Researcher: A histidine sits on a loop beside an aromatic-rich patch of our target, a dynein light chain from Alveolata.

The target sequence is: MTERNVTWVVCEMDQDMKNDVEQQVNRAIDQKETEKEISEYIKSFFDKKYSPNWHCVVGKHFASYVTYTSKHYIFFYIGQMAILLYKL

The starting minibinder, 80 residues long, is: QKFISDGYDLFINIGYNKESGRAIINVLAKRDDDEAFPLARAKADKDDIDNAEFIFLTDDEELQAAVKKEAKKALRKLLQ

Here is the predicted structure of the unmutated complex.
Amino acid sequence: MTERNVTWVVCEMDQDMKNDVEQQVNRAIDQKETEKEISEYIKSFFDKKYSPNWHCVVGKHFASYVTYTSKHYIFFYIGQMAILLYKL
Amino acid sequence: QKFISDGYDLFINIGYNKESGRAIINVLAKRDDDEAFPLARAKADKDDIDNAEFIFLTDDEELQAAVKKEAKKALRKLLQ
């Protein structure tokens, strides 16, 4: 497995959950080809492990306005890819 | 989305925690064909937007002022 450089921009999430984010984003990129597929992979994992409803956005750059539940929000880069993951 | 300072496009991401009444703001910048990059972060209380705490990744004071202006504007719209 290839370890990629992750830049944590904003993290309101406990450490165990953050560890899952790092692991699952790397797995998603290893297995999926598109940003949509990557976002779907990550969302599906978190819905299953941490209960619905999670939302994931993947892209090179984007604007967003969301409401989230305390301790369930993270925004980071992996390489040149920006990823937002949060739970409503 | 497109903001001032000599050709930078800004992409503002706001997460609002309705439980605490606080917002996390992340500002990305992009110029032309270059990759987007983090430019600023902030935390703000919905009742005290003027005192939002900004951390900038640039020394350019004019750019800092522009970012503060646009981020606060976006935050105020969120509260409507």

How do they meet?

Modeller: The binder's second strand pairs with the target backbone at Ser64, Val66 and Tyr68, while its third lies across target Val10, Phe75, Tyr77 and that histidine, His61. All structures and binding effects here are computed, not measured. Each round edits the best binder so far, called the reference.

Researcher: Binder Phe11 touches target His61 and Phe62, and binder Leu28 rests against target Phe75 and Tyr77. What happens to binding with tryptophan in place of Phe11 and glutamine in place of Leu28?

Modeller: It likely goes up, and both edits enter the reference. Trp11 additionally reaches target Ala63. Gln28 keeps the aromatic contacts, touches target His61, and hydrogen-bonds to Tyr77 and the backbone of Lys60 and Phe62. Satisfying polar groups that leucine cannot may explain the gain, though this round doesn't separate the edits.

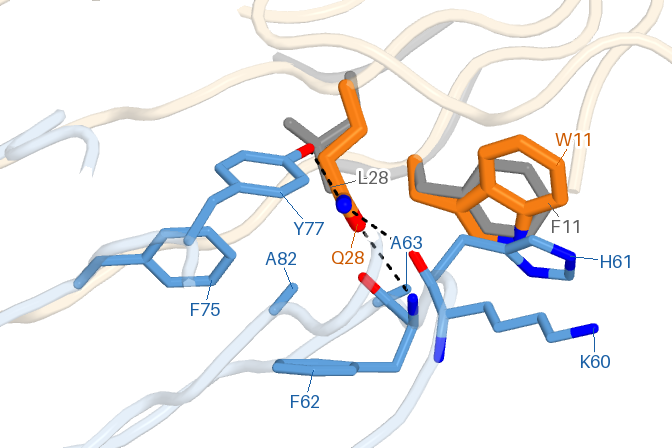
Glutamine in place of Leu28 and tryptophan in place of Phe11, with old side chains gray, new ones orange, and target residues including His61, Phe62 and Tyr77 blue. Here and below, any dashes link polar atoms that lie close in one sampled model; the text goes by what most predictions agree on, which may be fewer bonds.

Researcher: Binder Trp11 touches target His61, Phe62 and Ala63, while binder Ile12 pairs with the backbone of target Ser64. Which binds more tightly, the reference or a variant with alanine in place of Trp11 and asparagine in place of Ile12?

Modeller: The reference is predicted to. Ala11 loses target Phe62, and binder Gln28 loses its bond to target Lys60. Asn12 keeps the backbone pairing, but asparagine generally suits strands less well, so either edit could contribute.

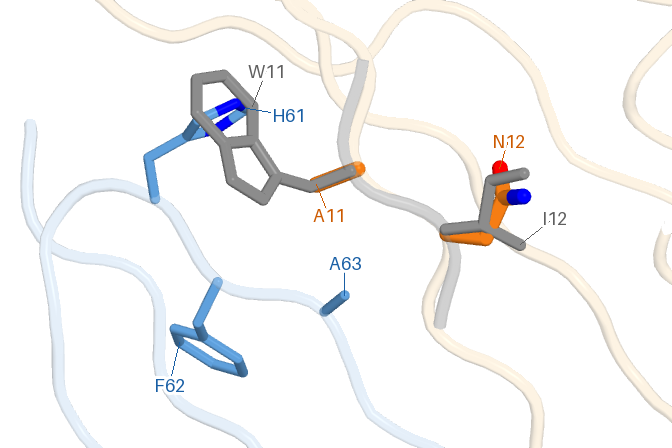
Alanine in place of Trp11 and asparagine in place of Ile12, with target His61, Phe62 and Ala63.

Researcher: Binder Glu35 hydrogen-bonds to target Gln80, and binder Arg41 touches target Val10. Would asparagine in place of Glu35 and tryptophan in place of Arg41 be an upgrade?

Modeller: No, the prediction is more of a wash. Both still touch their partners, but the Gln80 hydrogen bond goes, and the large ring finds nothing new.

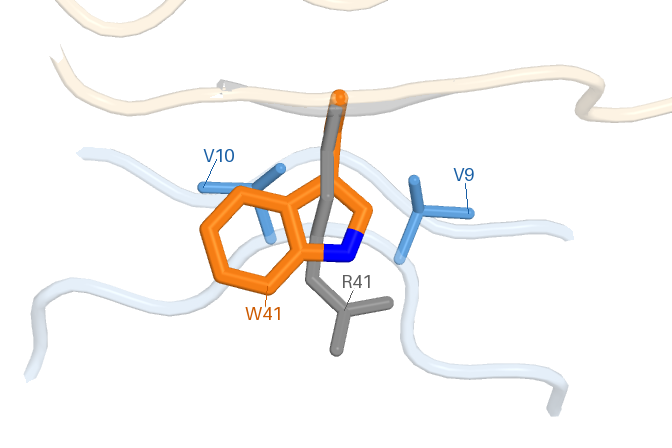
Tryptophan in place of Arg41, beside target Val9 and Val10.

Researcher: Binder Asn13 hydrogen-bonds to target Phe62 and Ser64 and nestles against Phe62, Ala63 and Phe75. Does serine in place of Asn13, with aspartate in place of Glu35 by target Gln80, strengthen or weaken the complex?

Modeller: It weakens the modelled complex. Ser13 keeps the hydrogen bonds but loses the packing, and Asp35 no longer hydrogen-bonds to Gln80. Both side chains may simply be too short.

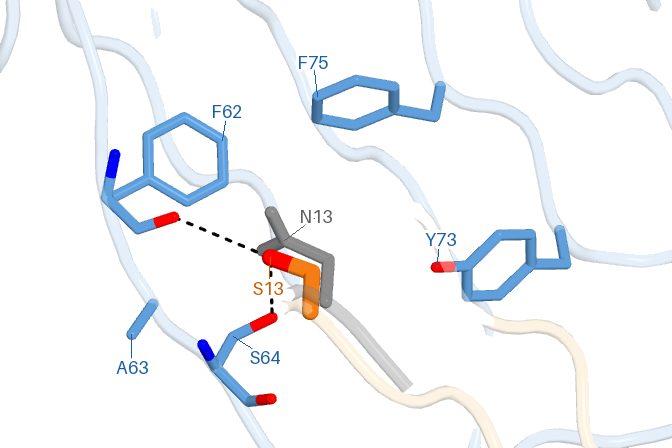
Serine in place of Asn13, with target Phe62, Ala63, Ser64 and Phe75.

Researcher: Binder Phe37 grazes target Tyr77, and Leu78, on the binder's helix, leans on target Tyr65. What happens with tyrosine in place of both Phe37 and Leu78?

Modeller: Predicted binding stays put, and so does the reference. Tyr37 remains peripheral. Tyr78 adds a hydrogen bond to target Thr67, perhaps worth little more than the bonds to water it replaces.

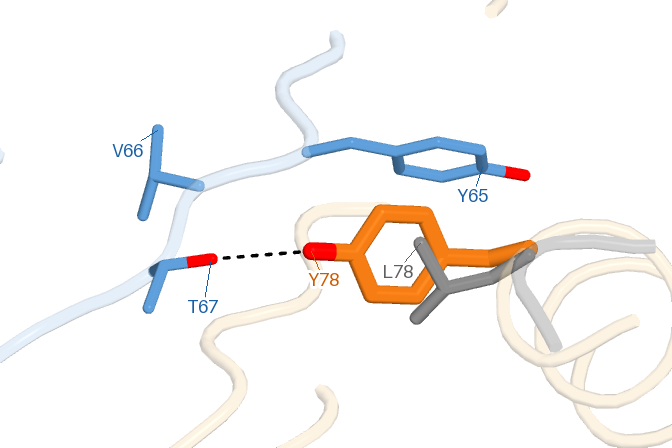
Tyrosine in place of Leu78, near target Tyr65 and Thr67.

Researcher: Take glycine in place of Asp32, proline in place of Ala36 and histidine in place of Leu78. Asp32 has no stable partner, while the others touch target His61 and Tyr65 respectively. Does this variant or the reference bind more tightly?

Modeller: Neither; they are predicted to be equivalent. Pro36 adds target Lys60, and His78 stays against Tyr65. Elsewhere, binder Lys18 gains a backbone bond to target Tyr68 while binder Glu19 loses a bond to target Ser70, possibly cancelling out.

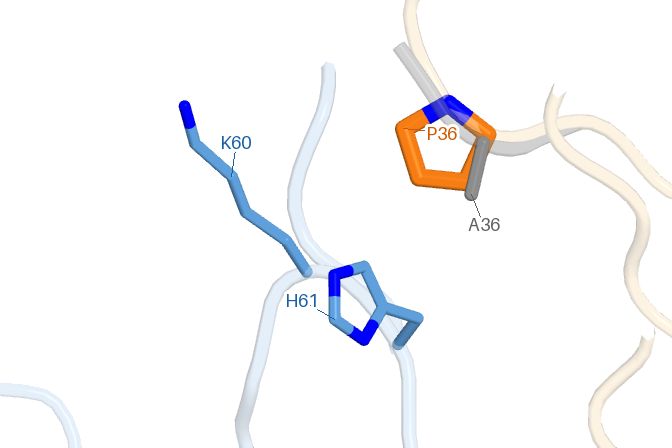
Proline in place of Ala36, beside target Lys60 and His61.

Researcher: Suppose someone puts alanine in place of Leu39, which has no lasting target contact, and histidine in place of both Arg41 and Leu78, which touch target Val10 and Tyr65 respectively. Is that an upgrade?

Modeller: Yes, a predicted upgrade, and all three edits carry forward. His41 keeps Val10, while His78 adds a backbone hydrogen bond to Tyr65. Binder Tyr16 now touches target Thr67, and binder Lys18 pairs with target Tyr68. The strand may sit better, but no single edit can take the credit.

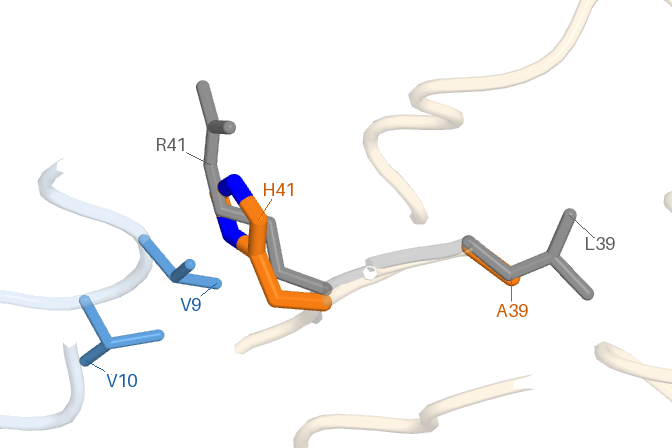
Histidine in place of Arg41 and alanine in place of Leu39, with target Val9 and Val10.

Researcher: Binder Ile12 meets target Ser64 through its backbone, and binder Phe37 only skims target Tyr77. Do valine in place of Ile12 and lysine in place of Phe37 strengthen or weaken the complex?

Modeller: They are predicted to weaken it. Both positions keep their contacts, so the interface offers no clear explanation.

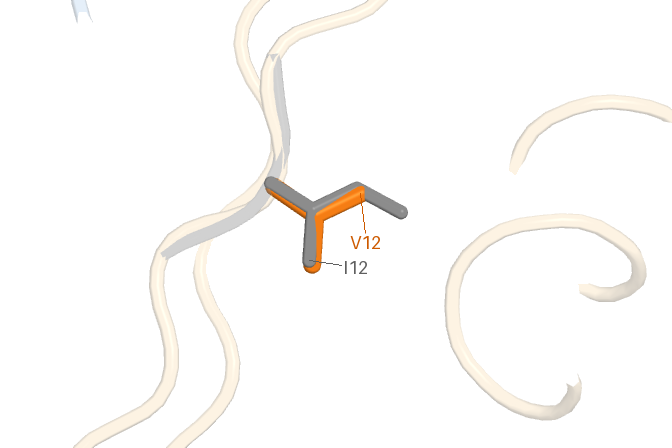
Valine in place of Ile12, with no target residue near enough to draw.

Researcher: What happens with tyrosine in place of Ile14, asparagine in place of Gln28 and tyrosine in place of Phe37? Ile14 pairs with target Ser64 and Val66 and touches Tyr65; Gln28 bridges the target's His61 loop and Tyr77, which Phe37 brushes.

Modeller: Expected binding drops sharply. The new tyrosines keep the old contacts, but Asn28 loses target His61 and the bonds to the Lys60 and Phe62 backbone. One carbon shorter, its amide probably cannot span the gap, though the other edits may also cost something.

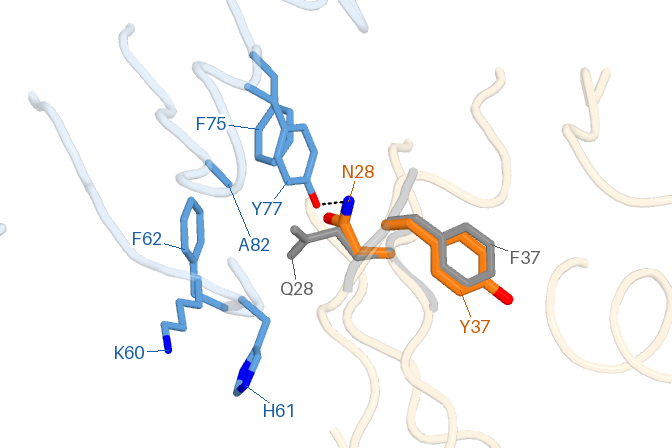
Asparagine in place of Gln28 and tyrosine in place of Phe37, with target Lys60, His61, Phe62 and Tyr77.

Researcher: Compare the reference with leucine in place of Ile14, threonine in place of Glu19 and alanine in place of Pro38. On the target, the first touches Tyr65, the second Ser70, and the third Val9 and Tyr77. Which binds more tightly?

Modeller: The reference, by prediction. Leu14 and Thr19 preserve their contacts, while Ala38 loses Tyr77. The missing proline ring may matter, as may leucine's weaker preference for strands.

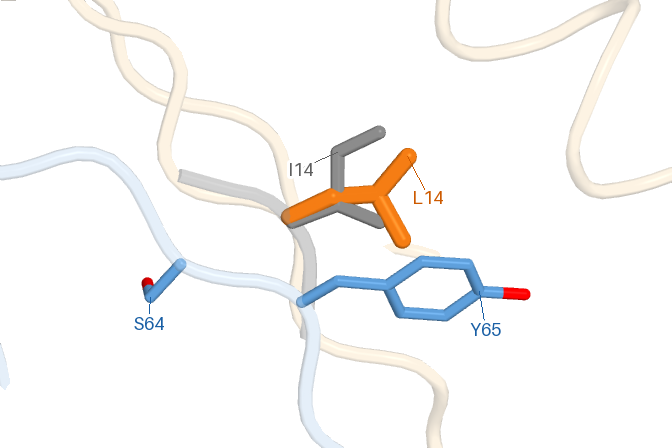
Leucine in place of Ile14, beside target Ser64 and Tyr65.

Researcher: Binder Tyr16 pairs with the target strand and touches its Thr67; binder Gln28 bonds to target Lys60, Phe62 and Tyr77. Would phenylalanine in place of Tyr16 and leucine in place of Gln28 be an upgrade?

Modeller: No, a computed downgrade. Phe16 keeps the pairing but loses Thr67. Leu28 retains the packing without any hydrogen bonds, suggesting that hydrophobic contact alone serves this spot less well.

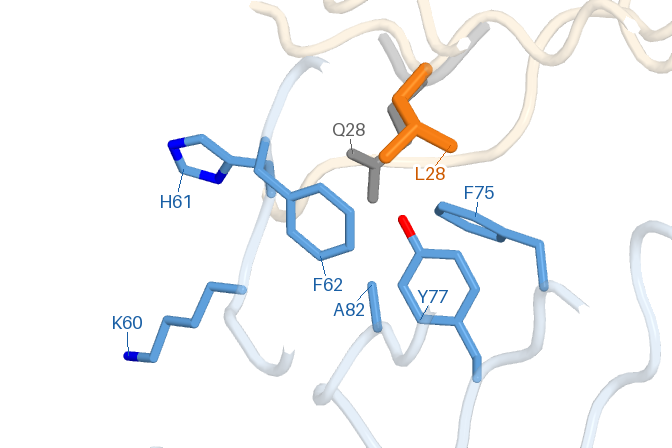
Leucine in place of Gln28, among target His61, Phe62, Phe75 and Tyr77.

Researcher: Does glutamate in place of that same bridging Gln28, with glycine in place of Pro38 against target Val9 and Tyr77, strengthen or weaken the complex?

Modeller: It greatly weakens the predicted complex. Glu28 holds only Tyr77, plausibly because a carboxylate cannot donate hydrogen bonds to backbone carbonyls. Gly38 loses Val9, scarcely reaches Tyr77 and may loosen its own strand.

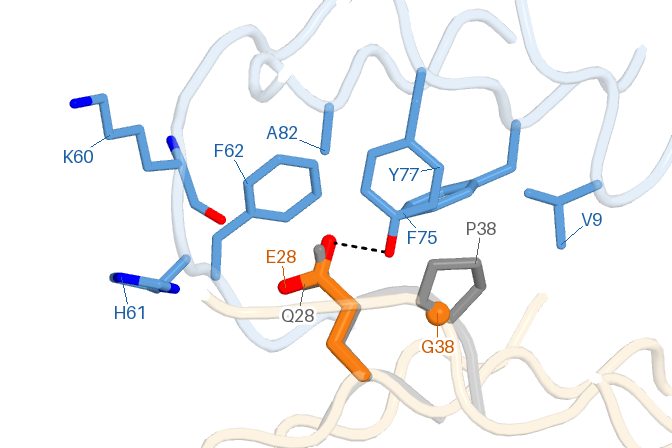
Glutamate in place of Gln28 and glycine in place of Pro38, with target Val9, His61, Phe62 and Tyr77.

Researcher: What happens with glutamate in place of Ile14, tyrosine in place of Gln28 and phenylalanine in place of His41? Their current target partners include Tyr65, the His61 loop and Val10, respectively.

Modeller: Computed binding falls a long way. Tyr28 gains target Ala82 and still bonds to Phe62, but loses the bonds to Lys60 and Tyr77. Glu14 and Phe41 keep their contacts, although a charge against the Tyr65 ring may add to the penalty.

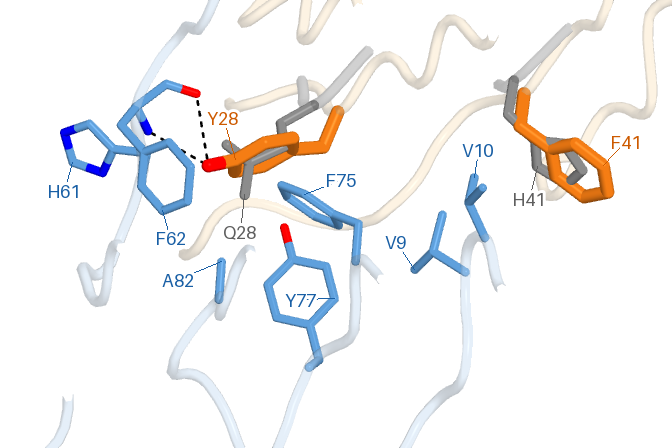
Tyrosine in place of Gln28 and phenylalanine in place of His41, with target Val10, Phe62, Tyr77 and Ala82.

Researcher: Binder Gly21 has no persistent partner, and binder Asn26 touches target Phe75. With aspartate in place of Gly21 and isoleucine in place of Asn26, does the variant or the reference bind more tightly?

Modeller: The variant is predicted to, and it becomes the reference. Ile26 touches target Val10, Tyr73 and Phe75, while Asp21 finds no partner. A branched hydrocarbon plausibly suits this hydrophobic patch, outweighing lost contacts with target Thr67, Tyr68 and Ser70, though the edits aren't tested apart.

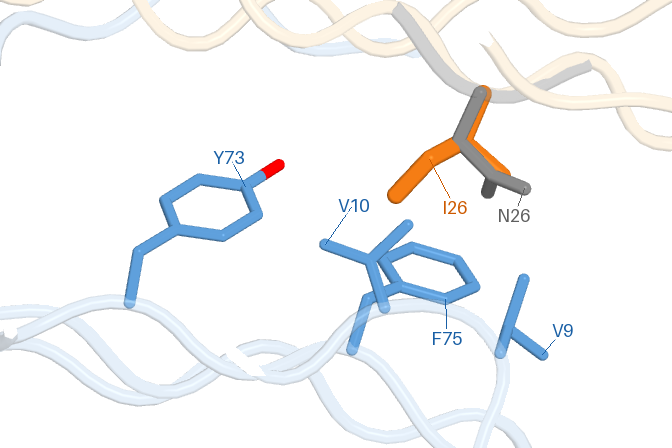
Isoleucine in place of Asn26, with target Val10, Tyr73 and Phe75.

Researcher: Binder Gln28 still bonds to target Lys60, Phe62 and Tyr77, and binder Pro38 touches target Val9 and Tyr77. Would tyrosine in place of Gln28 and alanine in place of Pro38 be an upgrade?

Modeller: No, an expected downgrade. Tyr28 lies against the target's rings without hydrogen-bonding, Ala38 loses Tyr77, and binder Ile26 loses target Tyr73. Extra bulk seems not to compensate.

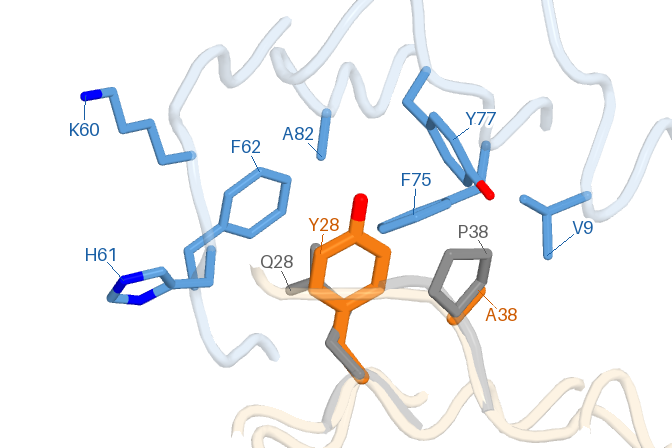
Tyrosine in place of Gln28 and alanine in place of Pro38, with target Val9, His61, Phe75 and Tyr77.

Researcher: Binder Glu19 hydrogen-bonds to target Ser70, and binder Ile24 touches target Val10, Tyr68 and Tyr73. Do glutamine in place of Glu19 and threonine in place of Ile24 strengthen or weaken the complex?

Modeller: They do neither in the prediction, so the reference stands. Gln19 keeps the bond to Ser70's backbone, loses the one to its side chain and touches target Thr69. Thr24 trades packing against Tyr68 for a hydrogen bond. These look like even exchanges.

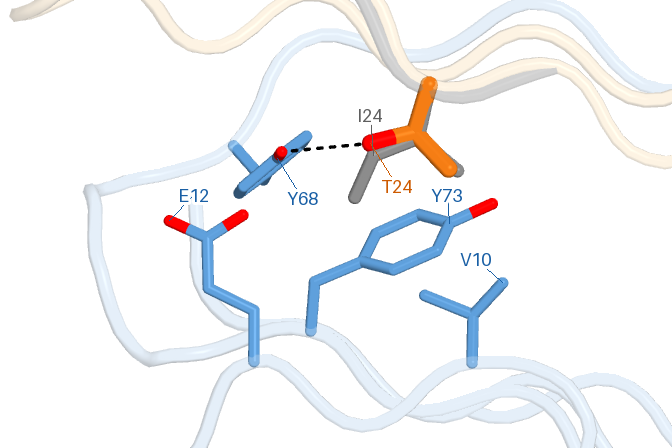
Threonine in place of Ile24, with target Val10, Tyr68 and Tyr73.

Researcher: Which design is best overall?

Modeller: The one carrying Trp11, Asp21, Ile26, Gln28, Ala39, His41 and His78. It is predicted to bind far better than the start, with a confidently modelled interface.

Its sequence is: QKFISDGYDLWINIGYNKESDRAIIIVQAKRDDDEAFPAAHAKADKDDIDNAEFIFLTDDEELQAAVKKEAKKALRKHLQ

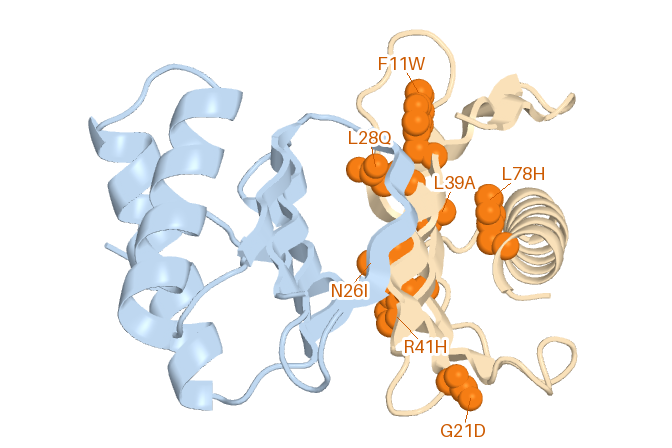
The whole final complex, with the target pale blue, the binder pale orange, and side chains that differ from the start as orange spheres.

Researcher: What does this target want from a binder?

Modeller: The predictions favor a strand whose backbone, at binder positions 12, 14 and 16, pairs with target Ser64, Val66 and Tyr68. Along it, they favor a large aromatic at 11 against target His61 and Phe62, isoleucines at 12 and 14, and asparagine at 13, which both packs and hydrogen-bonds.

Beside that strand, they favor a hydrophobic side chain at binder position 26 against target Val10, Tyr73 and Phe75, and proline at 38 against target Val9 and Tyr77. Binder Gln28 appears to have the length and hydrogen-bond donor needed to link the target's Lys60 and Phe62 backbone with Tyr77. Binder positions 19, 24, 41 and 78 look more tolerant.

Because edits come in groups, individual preferences are inferences. Still, the predictions argue against shrinking binder positions 11, 13 or 38, placing a charge at 14, and above all replacing Gln28, since every variant that does so is computed to bind less well.